Scientist: The target is the CRISPR-associated endoribonuclease Cas2 from Bifidobacterium: MNNLMQRYIVAYDIKDDSRRIRVAKLLQSYGNRLQYSVFLMEMREVRLVRMEERLHTLINGAEDSVVIARLDDAKASESIVFIGSRNYEDVRVPTVI

The starting binder is a nanobody: QLQLVESGGGLVQPGGSLRLSCEASGFTLSLQINGWYRQAPGKQRELVAFISIGGRTEYADSVKGRFTISRDNAKNTVYLQMNSLRPEDTAIYYCAAFEDTGYTEKDYWGKGTPVTVSS

Predicted structure:
């Protein structure tokens, strides 16, 4: 585990609405929302370990999934491409009734 | 005040064993990720082992199978059992705790305990 800043893409598929809201809230505390269920984290690896533990307490392993992919050390702007003009606001979690 | 205090370092012959202790005061170790790091002269500080809040342990490849990290929550203490010591394990060993609430993070470091492995 190194102390350097790393970049991670976190994507999730959570079946239950209540769990999905709690997962989104947790991920917002670590990074920025790129899409409805996709976040970008720029953080030390030790923070990833803690975030993973908190995710484990929130999800139902039989129904839910979370994918975490570490991006290469290439410059951030060169490794992420956005297509389309929609911008997802972090302060607006999708309403779940 | 908030402190981590390491103990148990010293001079030992190759193949020997030492047990390092790190006691926290002013905060609860089991609510943090805890780690042991080491720094040899002229080298960068490197991870030796960590134990997560949930109890998962990880080790540097160079110490795997020889060192064991453990935590005694009642004593608010984390340990590093070092067996089969080699001269290349010579370093100052530091205890660390990593507080992380998501929005904020805070690192605690001990002052270090020296370990010398030599014949």
């Amino acid at each position: 585990m190194n102390n350097l800043m790393q970049r991670y893409i976190v994507a999730y598929d959570i079946k239950d609405d209540s769990r999905r809201i709690r997962v989104a809230k947790l991920l917002q505390s670590y990074g920025n929302r790129l899409q409805y269920s996709v976040f970008l984290m720029e953080m030390r690896e030790v923070r990833l370990v803690r975030m993973e533990e908190r995710l484990h307490t929130l999800i139902n392993g039989a129904e839910d999934s979370v994918v975490i992919a570490r991006l290469d050390d290439a410059k951030a702007s060169e490794s992420i491409v956005f297509i389309g003009s929609r911008n997802y606001e972090d302060v607006r979690v999708p309403t779940v009734i | 005040q908030l402190q981590l205090v390491e103990s148990g370092g010293g001079l030992v012959q190759p193949g020997g064993s030492l047990r390092l202790s790190c006691e926290a005061s002013g905060f609860t170790l089991s609510l943090q990720i805890n780690g042991w790091y080491r720094q040899a002269p002229g080298k960068q500080r490197e991870l030796v082992a960590f134990i997560s809040i949930g109890g998962r342990t990880e080790y540097a490849d160079s110490v795997k199978g020889r060192f064991t990290i453990s935590r005694d929550n009642a004593k608010n203490t984390v340990y590093l059992q070092m067996n089969s010591l080699r001269p290349e394990d010579t370093a100052i060993y530091y205890c660390a705790a990593f507080e992380d609430t998501g929005y904020t993070e805070k690192d605690y470091w001990g002052k270090g305990t020296p370990v010398t492995v030599s014949s």

Where do they meet?

Colleague: Mostly on target helices rich in arginine. Numbering each chain sequentially, the binder's CDR3 offers D100, E105 and D107 to target R44 and R47. Binder I33, F50 and F98 cover target V46 and V49, while CDR2 hydrogen-bonds to target E53. All structures and binding changes here are computed predictions, not measurements.

Scientist: How would you describe the impact of L31D with Y103P on binding?

Colleague: Negative, the prediction says. Binder L31 has no stable partner, but Y103 rests against target Q28 and S29, making a backbone hydrogen bond with S29. Proline removes the aromatic ring and restricts the backbone, which may disturb that edge. The candidate has no reliable placement to confirm this.

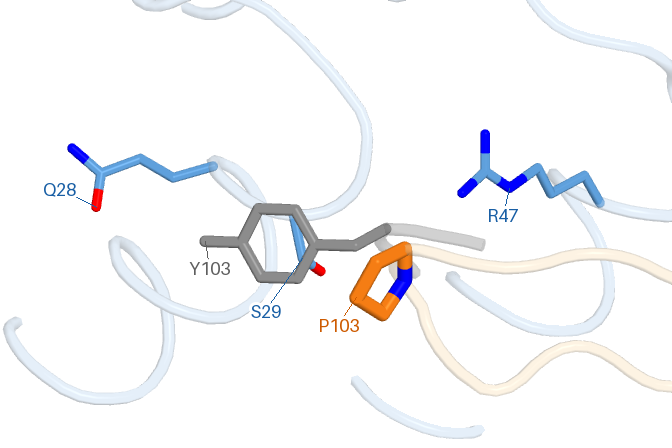
Y103P near target Q28, S29 and R47, with the old side chain gray, the new one orange and target residues blue. Each close-up shows one of several predicted models, with close polar atoms joined by dashes; some don't hold up in repeat predictions, and the text doesn't count them.

Scientist: With I53V, F98W and G102N, would the binder hold on more firmly?

Colleague: No, far less firmly, as modelled. Binder I53 touches target R50, F98 touches target V46, and the G102 backbone bonds to target R47. The new contacts are uncertain. Tryptophan might crowd the valine, or asparagine might hinder a turn that glycine permits.

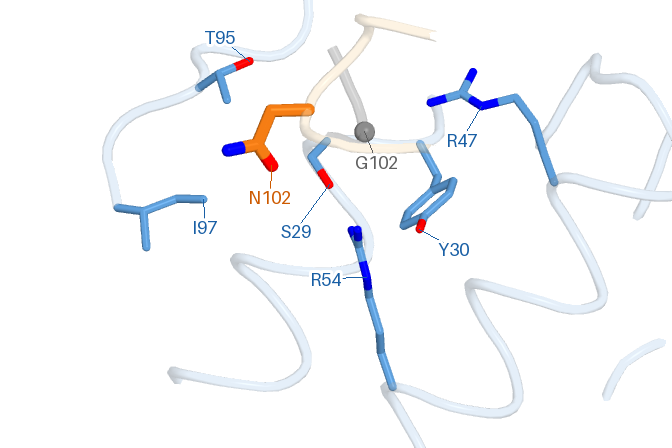
G102N with target S29, Y30, R47 and R54.

Scientist: Up, down or flat: what do G54S and F98H do to binding?

Colleague: Up, by prediction, making this the current lead. Binder S54 keeps the backbone bond to target E53 and adds one through its hydroxyl, a good partner for a carboxylate. H98 covers target V46 as phenylalanine does. Binder Y37 also gains contact with target N3, and F50 with target V46. Either substitution could be responsible.

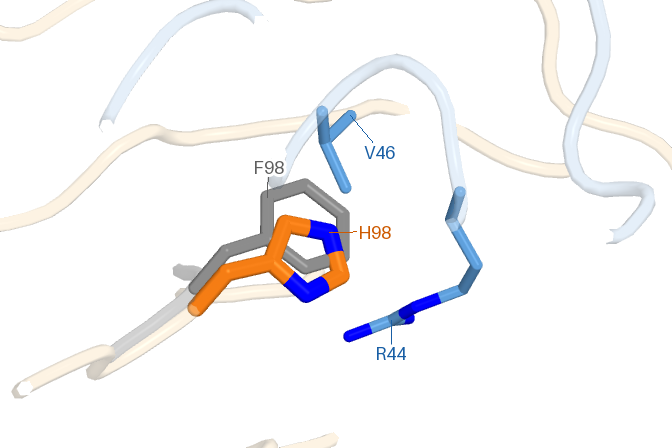
F98H beside target R44 and V46.

Scientist: On that lead, what is the impact of I53Y, D100W and D107Y?

Colleague: Predicted to be strongly negative. Binder D100 and D107 form salt bridges with target R47 and R44, which neutral aromatic rings cannot replace. Tyrosine also adds bulk where I53 meets target R50. Lost charge pairing is a plausible cause, though no dependable complex emerges.

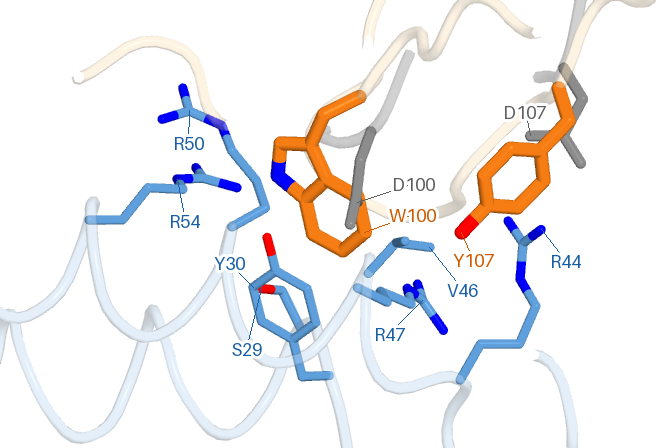
D100W and D107Y overlaid on the earlier design's pose, near target Y30, R44, R47 and R50.

Scientist: Would S52A, E58Y and G102I give a firmer hold?

Colleague: No, a much weaker one is expected. Alanine lacks the hydroxyl that binder S52 offers target E53, and isoleucine may strain the backbone where G102 meets target R47. Replacing E58 removes a like charge near target E45, but any benefit is hidden, and the new arrangement is unresolved.

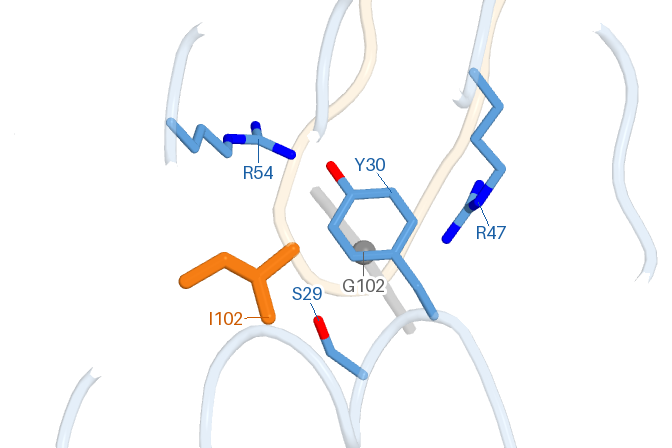
G102I among target S29, Y30, R47 and R54.

Scientist: Up, down or flat for R56G, D100L and Y103S?

Colleague: Sharply down in the prediction. The substitutions remove the charges pairing binder R56 with target E52 and D100 with target R47, plus the ring lying against target S29. Without a trustworthy structure, I cannot tell which loss matters most.

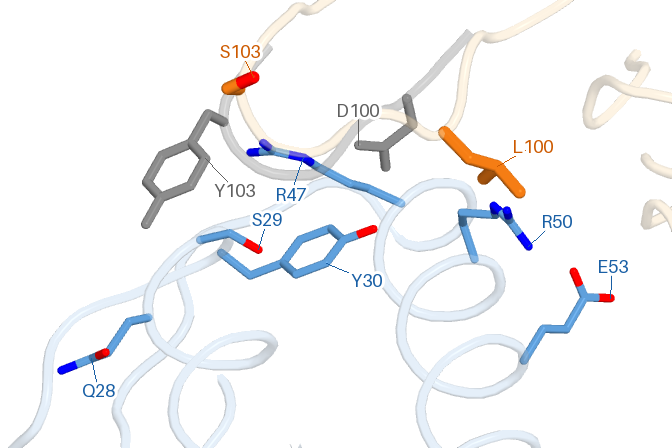
D100L and Y103S superimposed on the earlier design's pose, near target S29, Y30, R47 and R50.

Scientist: How would you describe the effect of I53D, D100W and Y103S?

Colleague: Very negative, as computed, with no clear way of docking. An aspartate near target R50 might sound attractive, but it replaces the nonpolar contact of binder I53. The candidate also gives up D100's charge beside target R47 and Y103's ring beside target S29, so the aspartate cannot be judged alone.

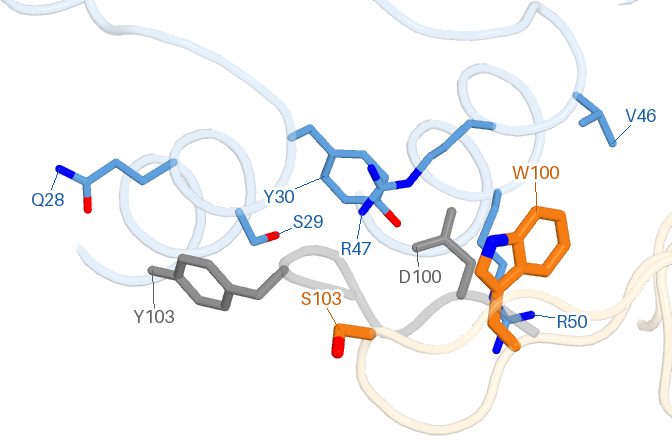
D100W and Y103S with target Q28, S29, Y30, R47 and R50.

Scientist: Would L31D with E58K tighten the grip?

Colleague: No, predicted binding is about the same, so the current lead stays. Binder position 31 still has no lasting contact. K58 turns a like-charge encounter with target E45 into a salt bridge and touches target M1 and V49. Meanwhile, binder D100 gains a hydrogen bond to target Y30 but loses packing against R47. These contacts don't explain why the new bridge brings no net gain.

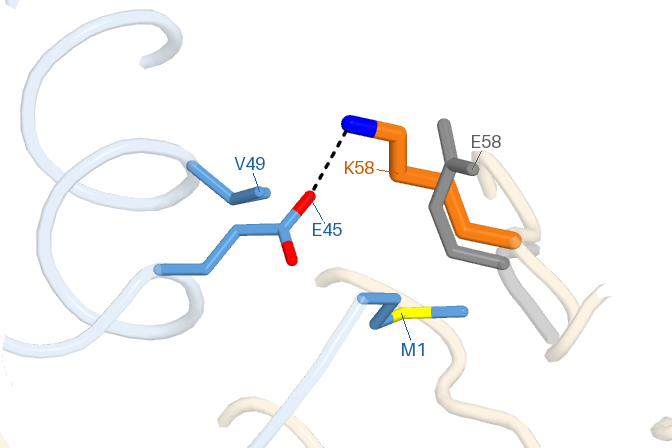
E58K near target M1, E45 and V49.

Scientist: S52K and I53W: up, down or flat?

Colleague: Far down, as modelled. Binder S52 bonds to target E53, and I53 lies against target R50. Lysine could pair with glutamate in principle, but two long side chains may not fit where this loop approaches the helix. Their positions remain uncertain.

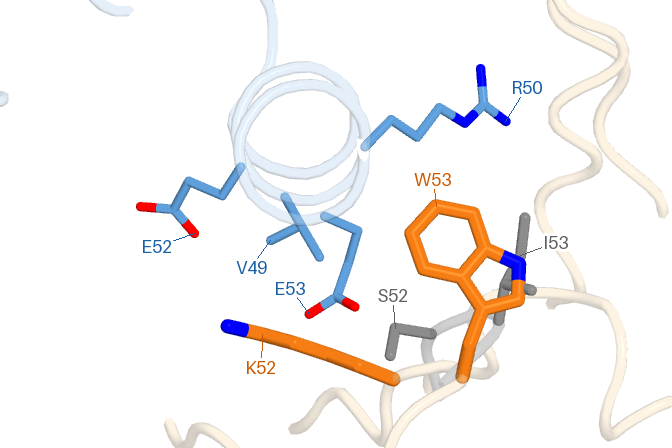
S52K and I53W beside target V49, R50, E52 and E53.

Scientist: What impact do I33R and D107N have?

Colleague: A large negative one is predicted, with no settled binding geometry. Binder I33 sits against target V49 and R50, so arginine would bring positive charge to a nonpolar contact beside another arginine. Asparagine also removes the charge that D107 presents to target R44. Both could hurt.

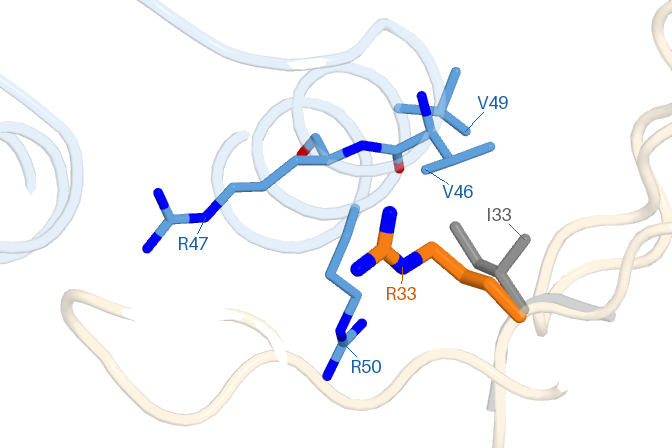
I33R overlaid on the earlier design's pose, near target V46, R47, V49 and R50.

Scientist: Would the binder hold more firmly with S52N, S54L and D107E?

Colleague: No, far less firmly, by prediction. Both binder serines hydrogen-bond to target E53. Leucine has no side-chain donor, and asparagine has a different reach. Glutamate preserves the charge facing target R44, so I suspect the serine changes, but the candidate cannot be placed well enough to tell.

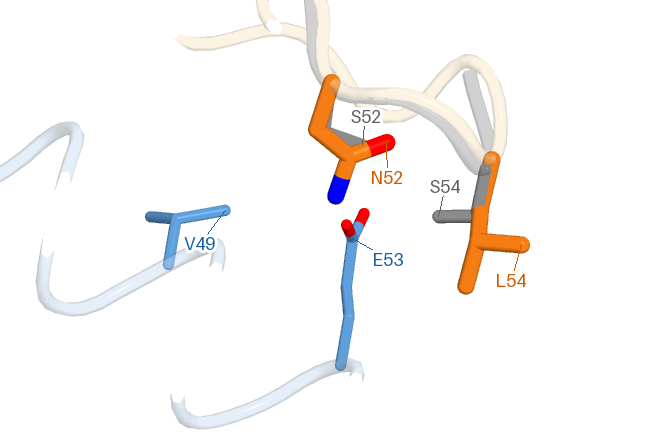
S52N and S54L superimposed on the earlier design's pose, beside target V49 and E53.

Scientist: Up, down or flat with T28I, L31S and H98F?

Colleague: Down, the computation says. Binder positions 28 and 31 make no persistent contact before or after. Phenylalanine still meets target V46, but binder Y37 loses target N3 and F50 loses target V46. Those contacts first appear in the candidate that introduces H98, suggesting that histidine helps seat the binder, although it isn't isolated here.

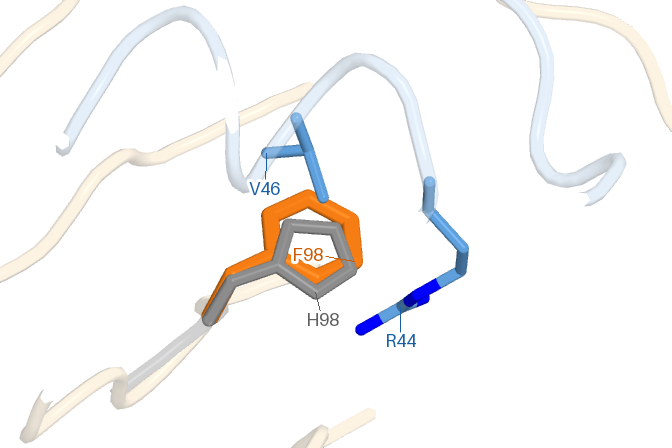
H98F next to target R44 and V46.

Scientist: How would you describe the impact of F50I and H98M?

Colleague: Negative, as predicted. Binder F50 spans target M1, E45, V46 and V49, whereas isoleucine misses E45. Binder I33 also loses target V49. M98 keeps target V46 and reaches R47, yet that apparently doesn't compensate. Flat rings may fit this patch better than aliphatic chains.

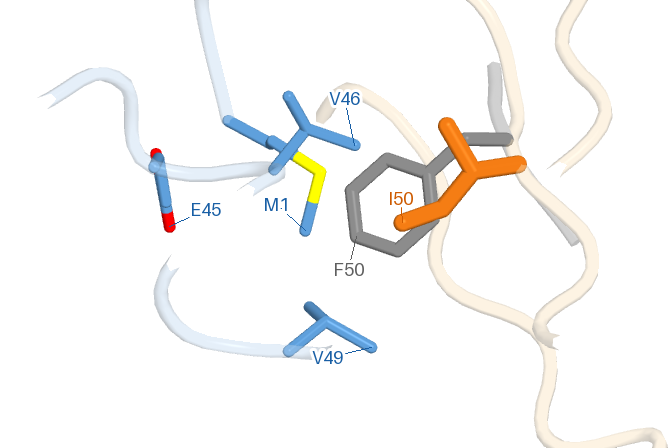
F50I with target M1, E45, V46 and V49.

Scientist: Would I53P, Y59A and E105V make the hold firmer?

Colleague: Yes, firmer in the prediction, and all three enter the current lead. Binder P53 keeps the contact with target R50, and position 59 still only grazes target M1. V105 stays against target R47 but gives up glutamate's salt bridges to R44 and R47, while binder D100 gains a hydrogen bond to target Y30. The contacts alone hardly explain the gain. Proline may steady CDR2, or valine may cost less to remove from water.

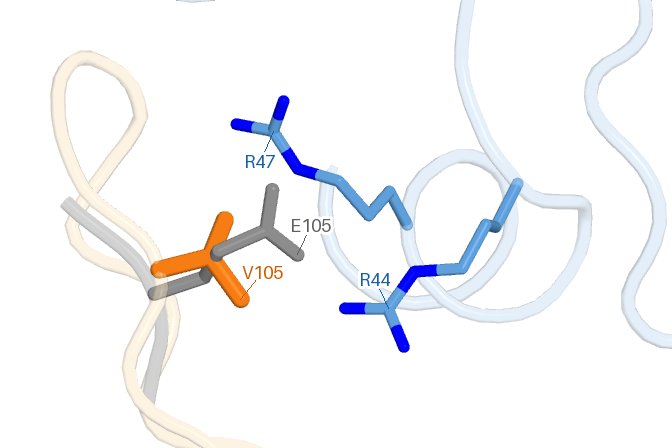
E105V beside target R44 and R47.

Scientist: From there, is P53M with Y103P up, down or flat?

Colleague: Steeply down, as computed. Methionine replaces the rigid proline against target R50, while the new proline alters the backbone that bonds to target S29 and removes the ring touching Q28. Either loop might lose its shape, though the resulting contacts are unknown.

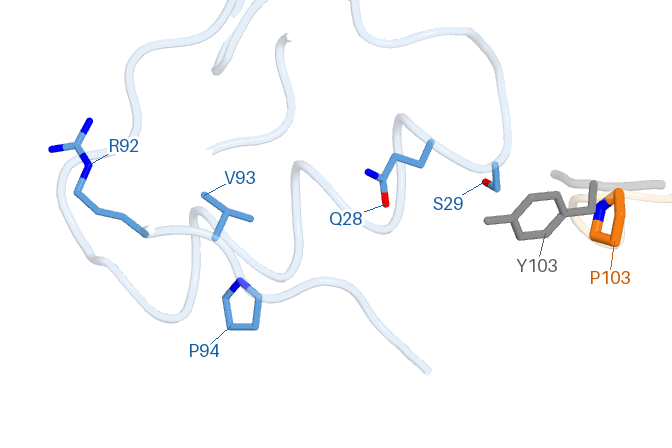
Y103P near target Q28, S29, R92, V93 and P94.

Scientist: What is the effect of A59Y, Y103P and V105E?

Colleague: Predicted to be negative. Binder Y59 merely brushes target M1, as alanine does. E105 recovers its bridges to target R44 and R47, and D100 gains one to target R54. However, P103 only leans on target S29, losing the backbone bond and the Q28 contact, and binder T101 loses its bond to target R54. Extra salt bridges seem unable to offset that disrupted edge.

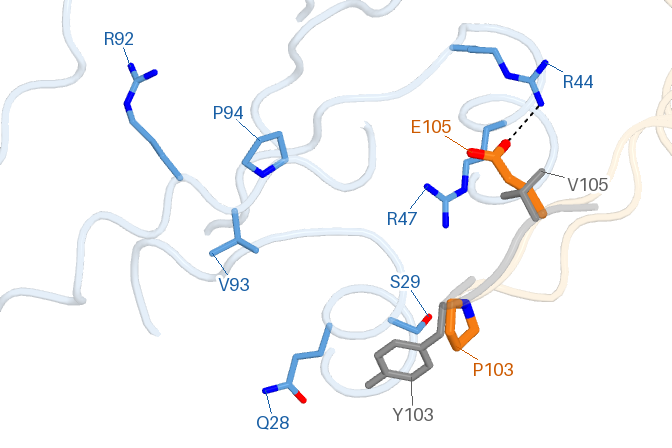
Y103P and V105E with target Q28, S29, R44 and R47.

Scientist: Would P53K, D100Y and V105D hold the target more tightly?

Colleague: No, much more loosely, as modelled, and with no convincing fit. Binder D100 engages target Y30, R47, R50 and R54, and tyrosine would replace its compact charge with bulk. Lysine at binder position 53 may repel target R50. Exchanging valine for an acid beside target R47 doesn't rescue the combination.

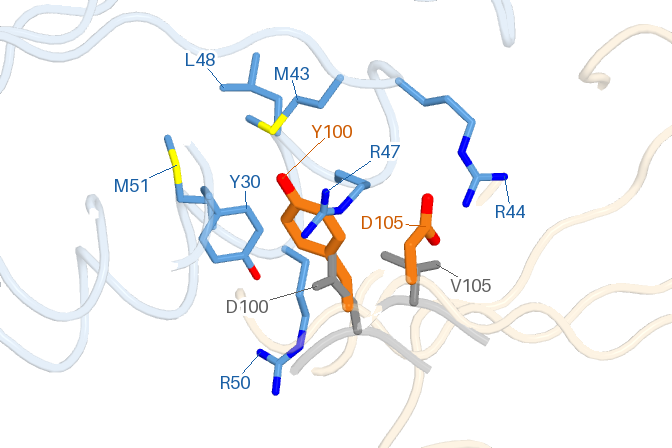
D100Y and V105D overlaid on the earlier design's pose, near target Y30, R44, R47 and R50.

Scientist: Up, down or flat for I33V, R56Q and E58K?

Colleague: Up, by prediction, and this becomes the current lead. Binder K58 replaces a like charge with a salt bridge to target E45 and touches target M1, while F50 gains contact with E45. V33 keeps target V46 and R50 but releases V49. Q56 loses the bridge to target E52 and only skims V49 and E53. Binder D100's packing against target R50 and T101's bond to target R54 also disappear. The lysine looks helpful, but its earlier pairing with L31D is neutral, so context probably matters.

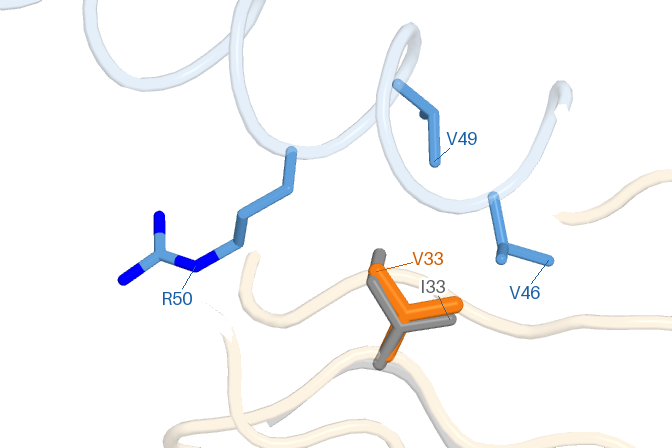
I33V among target V46, V49 and R50.

Scientist: How would you describe the impact of L31K and K58D?

Colleague: Strongly negative, the prediction says. Binder position 31 remains at the fringe of target R50. D58 loses lysine's contacts with target M1 and E45, and binder F50 loses target E45 and V46. Repulsion from E45 may loosen the neighbouring packing, though lysine near target R50 could contribute.

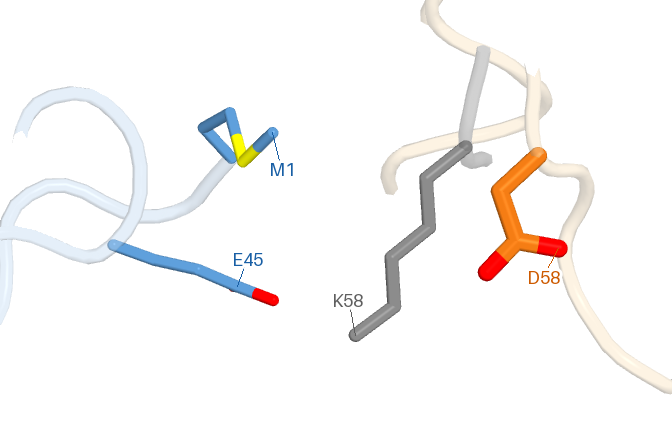
K58D near target M1 and E45.

Scientist: Which design comes out best overall?

Colleague: The one carrying I33V, I53P, G54S, R56Q, E58K, Y59A, F98H and E105V. It has a confidently modelled interface and is predicted to bind far better than the start. Its sequence is: QLQLVESGGGLVQPGGSLRLSCEASGFTLSLQVNGWYRQAPGKQRELVAFISPSGQTKAADSVKGRFTISRDNAKNTVYLQMNSLRPEDTAIYYCAAHEDTGYTVKDYWGKGTPVTVSS

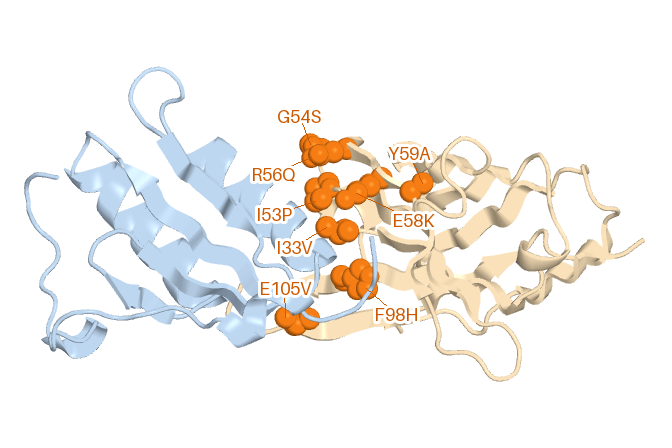
The final complex, with the target pale blue, the binder pale orange and side chains that differ from the start as orange spheres.

Scientist: So what does this target want from a binder?

Colleague: The predictions favor a compact cover over target V46, V49 and R50, made of binder V33, aromatic F50, P53 and H98. Around it, they favor small hydroxyls at binder positions 52 and 54 for target E53 and, in this setting, lysine at 58 for target E45. In CDR3, they favor aspartates at 100 and 107 for target R47 and R44, glycine at 102, and tyrosine at 103 along target Q28 and S29. Not every salt bridge is needed, since valine serves at 105 and glutamine at 56.

They disfavor candidates with bulky replacements at binder positions 52 to 54, 100 or 102, arginine at 33, proline at 103, or aspartate at 58. Because every candidate combines substitutions, each preference for a single position remains an inference.